Substitutions in a minibinder against an actinomycete NTP pyrophosphohydrolase

Target, a zinc-finger-containing NTP pyrophosphohydrolase from Actinomycetes, or possibly one domain of it: MSTEPVSRLAAPRVAAGAIIVRESSVLLVRPTYKDHWDIPGGYVEIGESPADACRREIREELGITVRDLRFAAVDWAPDRAGDKLLFLFAAPELDGVDVARLRFPDGELAEARYVRLPDLERYTVPRLVRRIRATVRVIDSGGFPIYLENGE

Starting binder, 68 residues: GPSKYEEYSELYKQGRLTRKQLRRLAHRARQRLEADPGGEDAEEDAEIQAAAERVLEEHADAPENPAF

Here is the predicted structure of the unmutated complex.
């Protein structure tokens, strides 16, 4: 028998990531500690905005500085650890960046690769495939940012 | 005040510190120690590295909590 807990305000963790494109491909990164590929980015830390976190993660993970980000999507994506809110940015300055120029200064990444949109399922999990495809559609159309829930 | 280990362990259990952050703490502390092993901050950097590595080891089987 259970009791109804007091309803409290949501306190989601927040993450920010970059969708970097080259034609019909998106830049994915392979962390040294995961089974699937990811986008550049990570959790927002105390005192920074989602855009600041995205810039910090790009610098830390890929060794490059980006100034201008374009907000493309927000995704309400809770997981087993609780509520979570994701910000996805286009990074036009970095579109088509040559993978050979990337450095991995924090040791978190083993590899980066452009992956064609039709091939994404071979590299990563369904939620991220949906999220990437939806966000690329916004980027390609130049339309308004999109609201997603778990990539949908 | 609390040791670095006590601080990191508590934050990790609360979900306020991630495995990625712990790895980054250890990595940066190691780099600073290698760059200046006799420096004023060497004892603190050694404590940071050891604390972060200890929390990671104690939870070695924990899943990554992926952002995306």
């Amino acid at each position: 028998m259970s009791t109804e807990p007091v309803s409290r305000l949501a306190a989601p963790r927040v993450a920010a990531g970059a969708i970097i494109v080259r034609e019909s491909s998106v830049l994915l990164v392979r962390p040294t500690y995961k089974d699937h590929w990811d986008i550049p980015g990570g959790y927002v830390e105390i005192g920074e905005s989602p855009a600041d976190a995205c810039r910090r993660e790009i610098r830390e993970e890929l060794g490059i500085t980006v100034r201008d980000l374009r907000f493309a999507a927000v995704d309400w994506a809770p997981d087993r650890a609780g509520d979570k809110l994701l910000f996805l940015f286009a990074a036009p300055e970095l579109d088509g960046v040559d993978v050979a120029r990337l450095r991995f200064p924090d040791g978190e990444l083993a590899e980066a690769r452009y992956v064609r949109l039709p091939d994404l399922e071979r590299y990563t999990v369904p939620r991220l495939v949906r999220r990437i495809r939806a966000t690329v559609r916004v980027i390609d159309s130049g339309g308004f940012p999109i609201y997603l829930e778990n990539g949908e | 005040g609390p040791s670095k280990y006590e601080e990191y362990s508590e934050l990790y259990k609360q979900g306020r510190l991630t495995r990625k952050q712990l790895r980054r703490l250890a990595h940066r502390a190691r780099q600073r120690l290698e760059a200046d092993p006799g420096g004023e901050d060497a004892e603190e950097d050694a404590e940071i590295q050891a604390a972060a590595e200890r929390v990671l080891e104690e939870h070695a089987d924990a899943p990554e909590n992926p952002a995306f």

The site has an acidic patch, including target Glu57, Glu60, Glu61, Asp106 and Glu108, which faces Lys20, Arg23, Arg24 and Arg28 on the binder's second helix. The binder's C-terminal tail runs past target Tyr43 and Lys84 and places Phe68 in a pocket lined by target Ala15, Ala16, Gly17, Ile39, Gly41, Leu86, Leu88 and Leu128.

All structures and effects on binding here come from computation and should be read as plausible estimates, not measurements. Substitutions are always in the binder, and each mutant is compared with the template, the best design up to that point.

In which direction is P66D predicted to push binding?

Result: Upward. The binder's Pro66 offers only backbone hydrogen bonds, to target Tyr43 and Lys84. Aspartate keeps these and adds salt bridges to target Lys34 and Arg127, so the gain probably comes from placing a negative charge between positive neighbors. This mutant becomes the template.

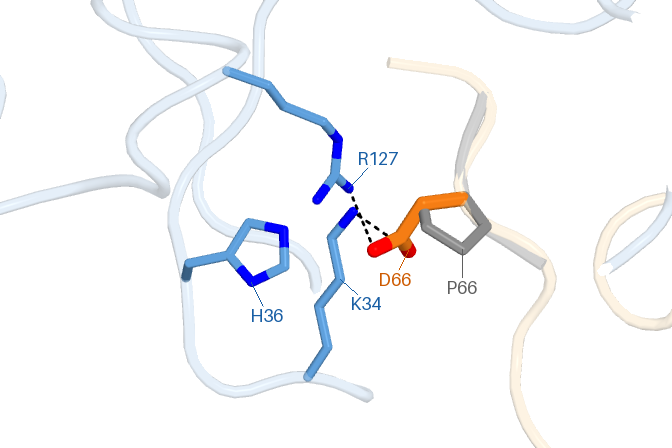
P66D near target Lys34, His36 and Arg127, with the old side chain gray, the new one orange and target residues blue. Dashes in these pictures mark polar contacts in a single prediction; the text goes by what most predictions agree on, which may be fewer bonds.

Is R16K+R28K+E64N predicted to improve on the template?

Result: No, it is a step backward. Binder position 16 stays off the interface, and position 64 still rests against target Tyr33. Lysine at 28 keeps arginine's salt bridge to target Glu60 but fits less closely against it. Such modest differences do not clearly explain the loss.

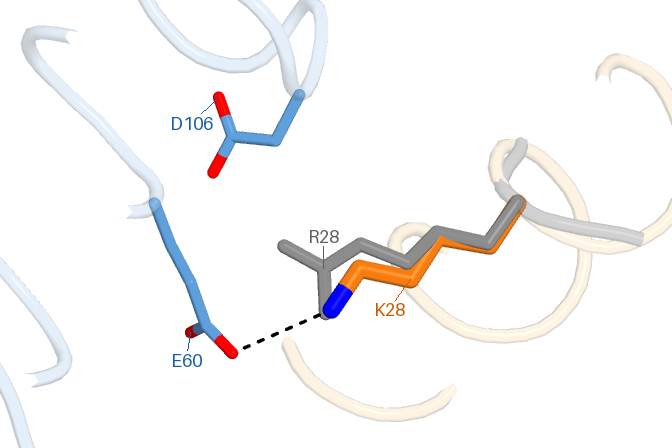
R28K beside target Glu60 and Asp106.

Is A67L expected to improve binding, or to be a liability?

Result: It is a serious liability. The binder's Ala67 lies against target Gly42 and Tyr43. Leucine also reaches target Ala15, but the neighboring binder Asp66 loses its backbone hydrogen bonds to target Tyr43 and Lys84. The larger side chain seems to push the tail out of position.

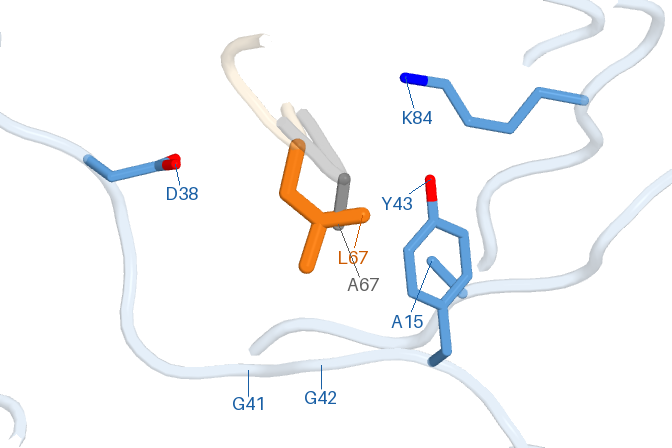
A67L among target Ala15, Gly42, Tyr43 and Lys84.

Which better describes the R28F mutant in the prediction: a stronger binder than the template, or a weaker one?

Result: Neither; it is about equivalent. The salt bridge to target Glu60 disappears, while the ring settles against target Asp106 and binder Arg23 gains a hydrogen bond to target Tyr33. The new contacts apparently offset the lost charge pair. The template keeps Arg28.

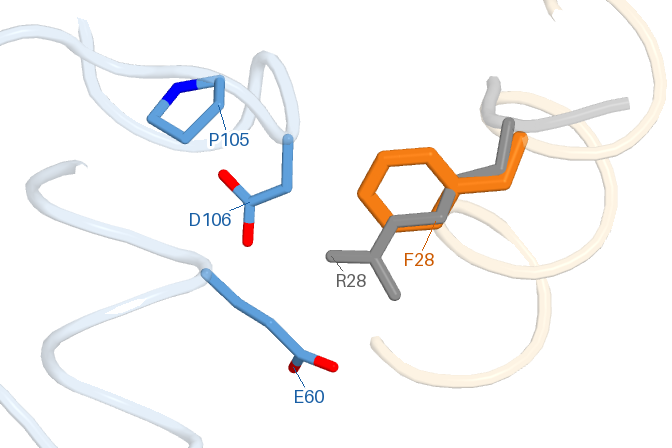
R28F near target Glu60, Pro105 and Asp106.

Would Q21W+D66V+A67V be expected to bind less well than the template?

Result: Yes, less well. Tryptophan only brushes target Glu45, where binder Gln21 makes a hydrogen bond. Valine at 66 gives up the salt bridges to target Lys34 and Arg127 and the backbone bond to target Lys84, while valine at 67 keeps alanine's contacts. The lost polar interactions are a likely cause, though no one substitution can be blamed.

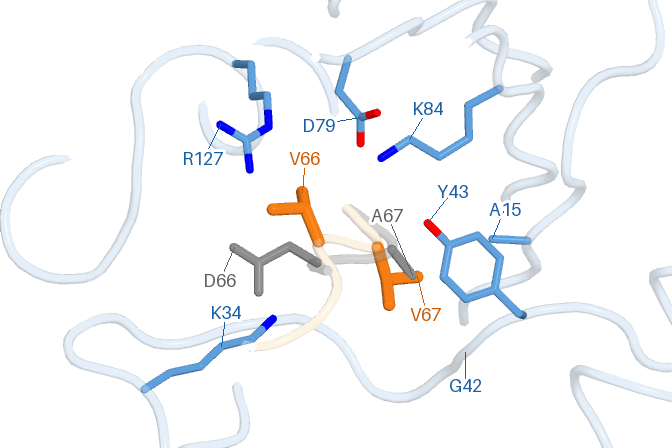
D66V and A67V near target Lys34, Tyr43, Lys84 and Arg127.

After T18D+Q21V+R24L+R28A, is the binder predicted to attach better than before?

Result: No, far less well, and the model cannot place it reliably. In the template, binder Thr18 touches target Tyr43, Gln21 bonds to target Glu45, and the arginines pair with target Glu57, Glu60 and Asp106. Removing positive charge and adding negative charge plausibly spoils the match to this acidic surface.

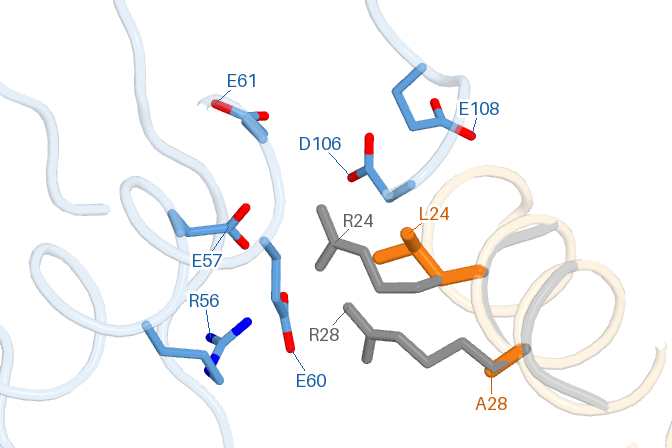
R24L and R28A, overlaid on the template's pose, near target Glu57, Glu60 and Asp106.

Which way is R24N+D66E+F68T predicted to move binding?

Result: Downward. Asparagine at 24 cannot replace arginine's salt bridges to the acidic patch. Threonine at 68 hydrogen-bonds to target Asp38 but, of the pocket lining that surrounds phenylalanine, touches only target Ile39 and Leu86. Glutamate at 66 keeps aspartate's salt bridges, so the other two substitutions are the likelier causes.

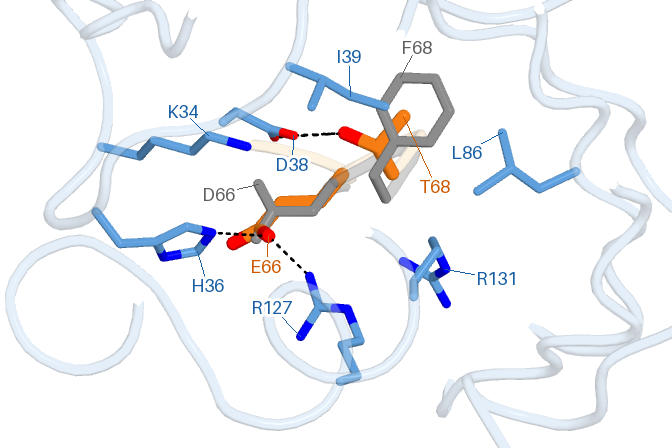
F68T and D66E with target Lys34, Asp38, Ile39, Leu86 and Arg127.

Does the prediction make R23Q+R24M+E64D an improvement on the template?

Result: No, it is a long step backward, with no dependable bound structure. In the template, binder Arg23 pairs with target Glu108 and, like binder Glu64, leans on target Tyr33. Neutralizing both Arg23 and Arg24 probably removes much of the helix's attraction to the site.

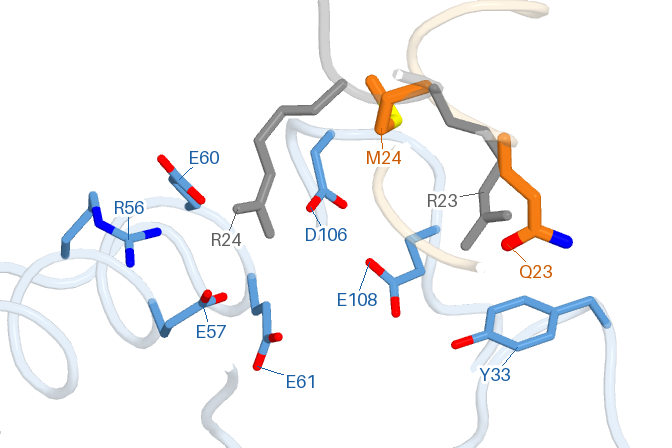
R24M and R23Q near target Tyr33, Glu57, Glu60, Asp106 and Glu108.

Should T18F+R24H+Q31M help predicted binding, or be a liability?

Result: It is a liability. Phenylalanine at 18 keeps threonine's contact with target Tyr43 and adds target Arg13, while position 31 stays clear of the target. Histidine at 24 makes hydrogen bonds to target Glu60 and Asp106 in place of salt bridges and misses target Glu57. A shorter, mostly neutral side chain may be a poor substitute among so many carboxylates.

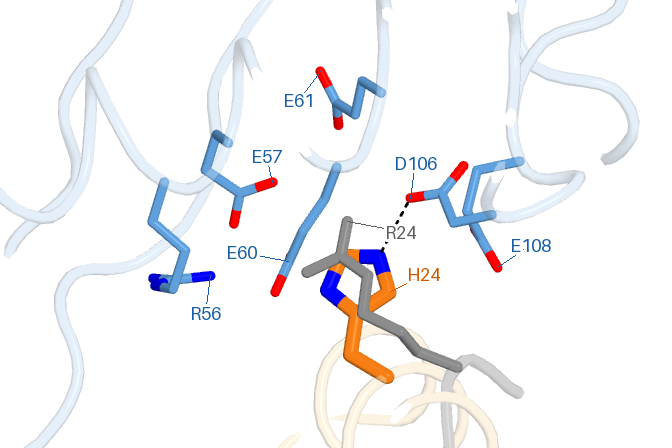
R24H facing target Glu57, Glu60, Asp106 and Glu108.

Is the R28M mutant modelled as a stronger binder than the template, or a weaker one?

Result: A weaker one. Methionine loses arginine's salt bridge and close fit with target Glu60 and finds no lasting partner. Phenylalanine loses the same bridge but gains another contact, which may explain why only that exchange breaks even.

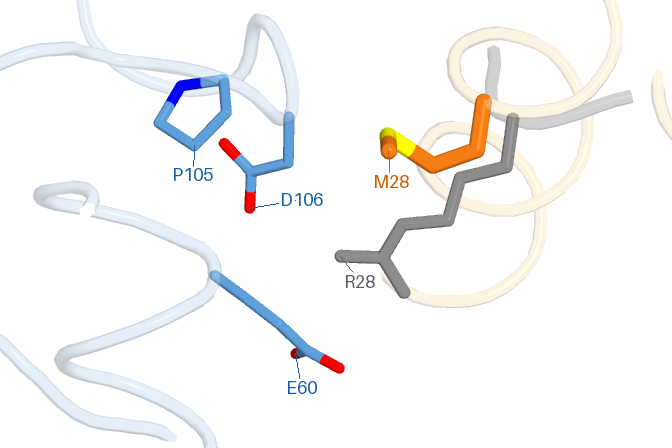
R28M near target Glu60, Pro105 and Asp106.

Would Q31E+A60P+D66E bind less well than the template, according to the prediction?

Result: No, about as well. Glutamate at 66 preserves the salt bridges to target Lys34 and Arg127 and adds a hydrogen bond to target His36, suggesting that either acidic residue can serve. Binder Glu31 just grazes target Pro105, and binder position 60 remains off the interface. The template is unchanged.

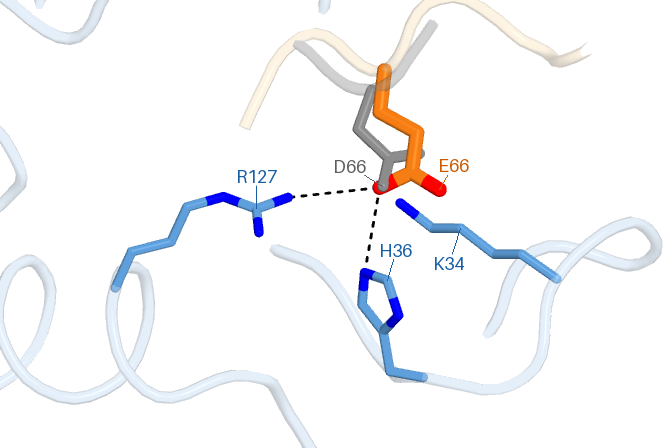
D66E with target Lys34, His36 and Arg127.

With H27F+D41N+N65D, is the binder expected to attach better than before?

Result: Yes, it attaches better. Phenylalanine at 27 trades histidine's hydrogen bond to the backbone of target Pro105 for a fit against target Pro105 and Asp106. Where Asn65 has only a backbone bond to target Tyr43, aspartate lies against that residue, hydrogen-bonds to it and forms a salt bridge with target Arg13, despite the nearby negative charge of target Asp79. Binder position 41 makes no contact. Either interface change could be responsible, and all three substitutions enter the template.

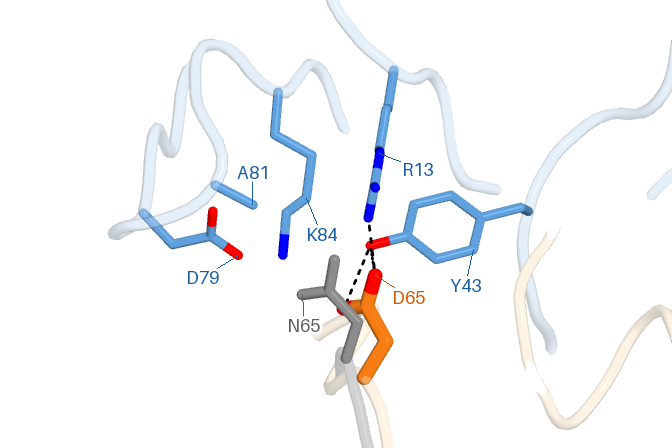
N65D with target Arg13, Tyr43 and Asp79.

In which direction is T18W+K20Y+F27K+E64T expected to push binding?

Result: Steeply downward. The binder's Lys20 pairs with target Glu57 and Glu61 and bonds to the backbone of target Gly41; tyrosine abandons these for target Tyr43. Binder Arg23 also loses its bridge to target Glu108, and Arg24 its bridge to target Glu57. Tryptophan at 18 adds contact with target Arg13, threonine at 64 shifts from target Tyr33 to Lys34, and lysine at 27 makes new salt bridges in the acidic patch. These do not compensate, which suggests that the placement of a charge matters.

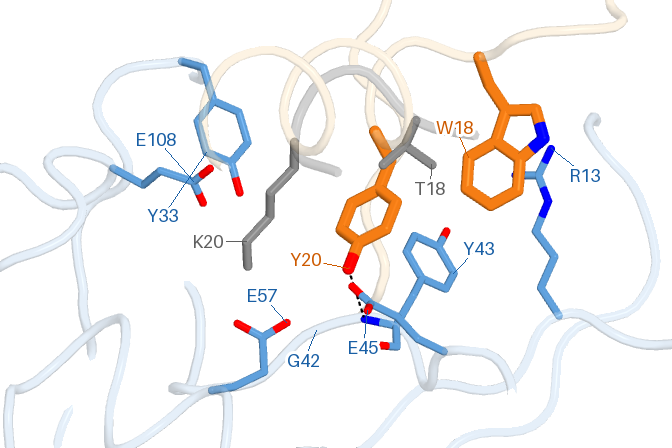
K20Y and T18W near target Arg13, Tyr43 and Glu57.

Is R24N+F27H+D65V a predicted improvement on the template?

Result: No, it is a major setback. Asparagine at 24 again forfeits the salt bridges to the acidic patch, and histidine at 27 keeps contact with target Asp106 but not Pro105. Valine at 65 loses aspartate's bonds to target Arg13 and Tyr43. Weakening helix and tail together may account for the size of the drop.

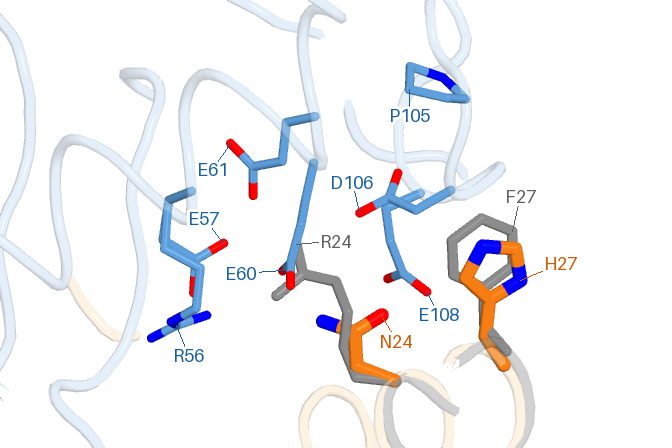
R24N and F27H near target Glu57, Glu60, Pro105 and Asp106.

Is G1M+L25R+F27V+R28F predicted to improve binding, or is it a liability?

Result: It improves binding. Phenylalanine at 28 gives up salt bridges to target Glu45 and Glu60, escapes the like charge of target Arg56, and lies across target Glu60, Pro105 and Asp106. Valine at 27 retains contact only with target Asp106. Binder Gln31 gains a hydrogen bond to the backbone of target Pro105, and Gln21 one to target Glu45. Binder Arg25 hardly reaches the target, and position 1 stays away. Since R28F alone is neutral in an earlier template, the gain may depend on the combination, perhaps with valine making room for the ring. All four substitutions are carried forward.

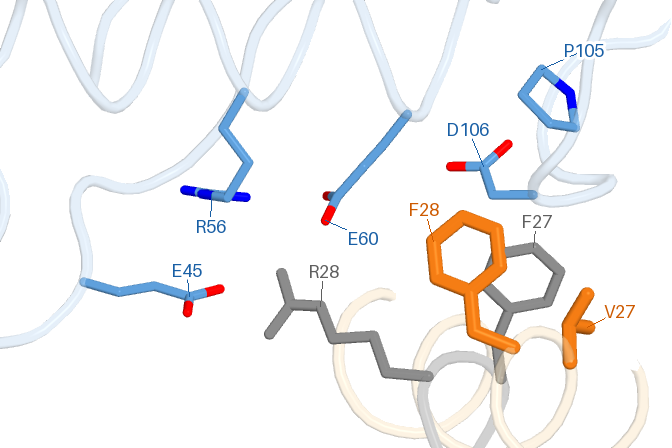
R28F and F27V with target Glu60, Pro105 and Asp106.

Which is the Q31F mutant expected to be: a stronger binder than the template, or a weaker one?

Result: A weaker one. Phenylalanine cannot supply glutamine's hydrogen bond to the backbone of target Pro105 and only skims that residue. With the present template forming that bond, its loss is the likely cost.

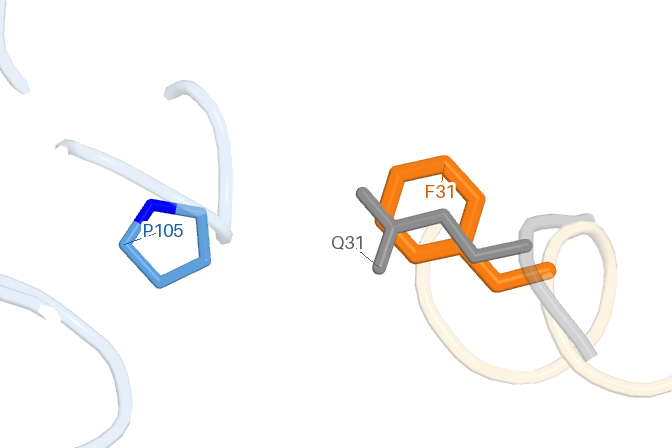
Q31F beside target Pro105.

Would R24Y+R25H+D65S+F68L be predicted to bind less well than the template?

Result: Yes, far less well, and its placement on the target is uncertain. It removes the charges with which binder Arg24 holds the acidic patch and binder Asp65 holds target Arg13, shrinks the pocket-filling Phe68, and alters the peripheral Arg25. Their separate effects cannot be told apart.

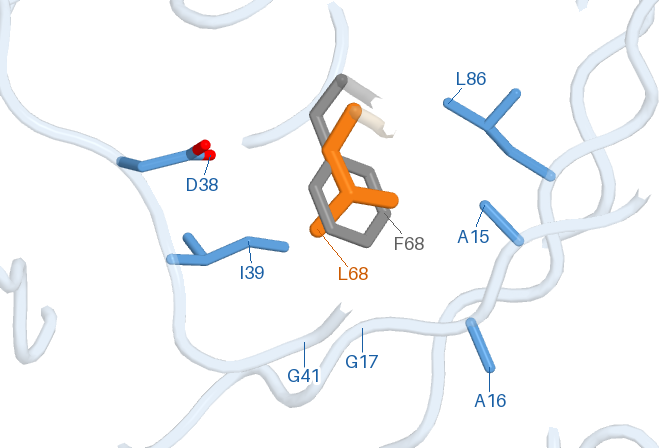
F68L among target Ala15, Ala16, Gly17, Ile39 and Leu86.

After K20Y+E64L+D65F, does the model have the binder attaching better than before?

Result: No, much less well, with no trustworthy binding position. Hydrophobic residues replace binder Lys20, which pairs with target Glu57 and Glu61, Glu64, which touches target Tyr33, and Asp65, which pairs with target Arg13. Losing charge pairs in both helix and tail is a plausible explanation.

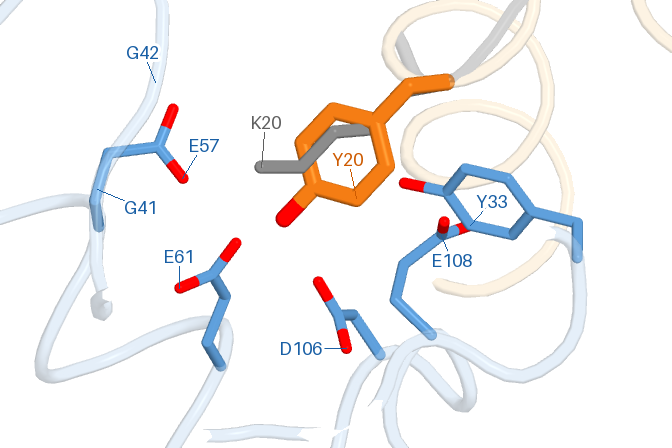
K20Y, overlaid on the template's pose, near target Gly41, Glu57 and Glu61.

The best design overall carries G1M+L25R+H27V+R28F+D41N+N65D+P66D. It is predicted to bind far better than the starting design, with a confidently modelled interface.

Final binder: MPSKYEEYSELYKQGRLTRKQLRRRAVFARQRLEADPGGENAEEDAEIQAAAERVLEEHADAPEDDAF

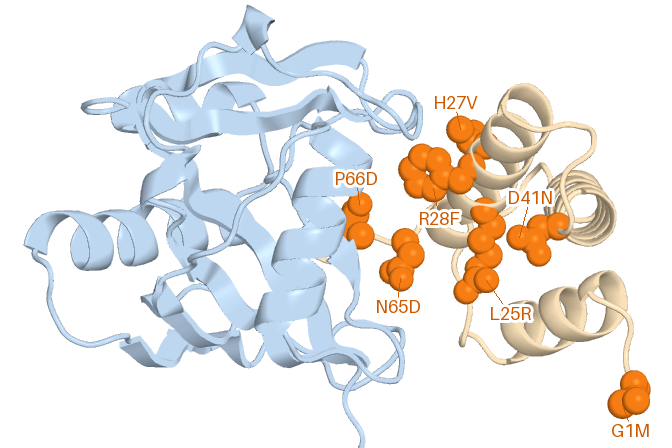
The final complex, with the target pale blue, the binder pale orange and side chains that differ from the start as orange spheres.

For this target, the predictions favor a positively charged helix face and an acidic tail ending in an aromatic ring. On the helix, binder Lys20, Arg23 and Arg24 serve the acidic patch; every mutant replacing one of them fares worse, although always with other substitutions present. At the patch's edge, the favored combination is Val27 and Phe28, with Gln31 bonding to the backbone of target Pro105.

In the tail, the predictions favor aspartate at 65 for target Arg13 and Tyr43, an acidic residue at 66 for target Lys34 and Arg127, and a small alanine at 67. Phe68 fills the hydrophobic pocket while its backbone bonds to target Arg127 and Arg131, though it too is only tested in combination. The changes to avoid are stripping the helix's central charges or the tail's acids, adding bulk at 67, shrinking 68, and placing methionine at 28 or phenylalanine at 31.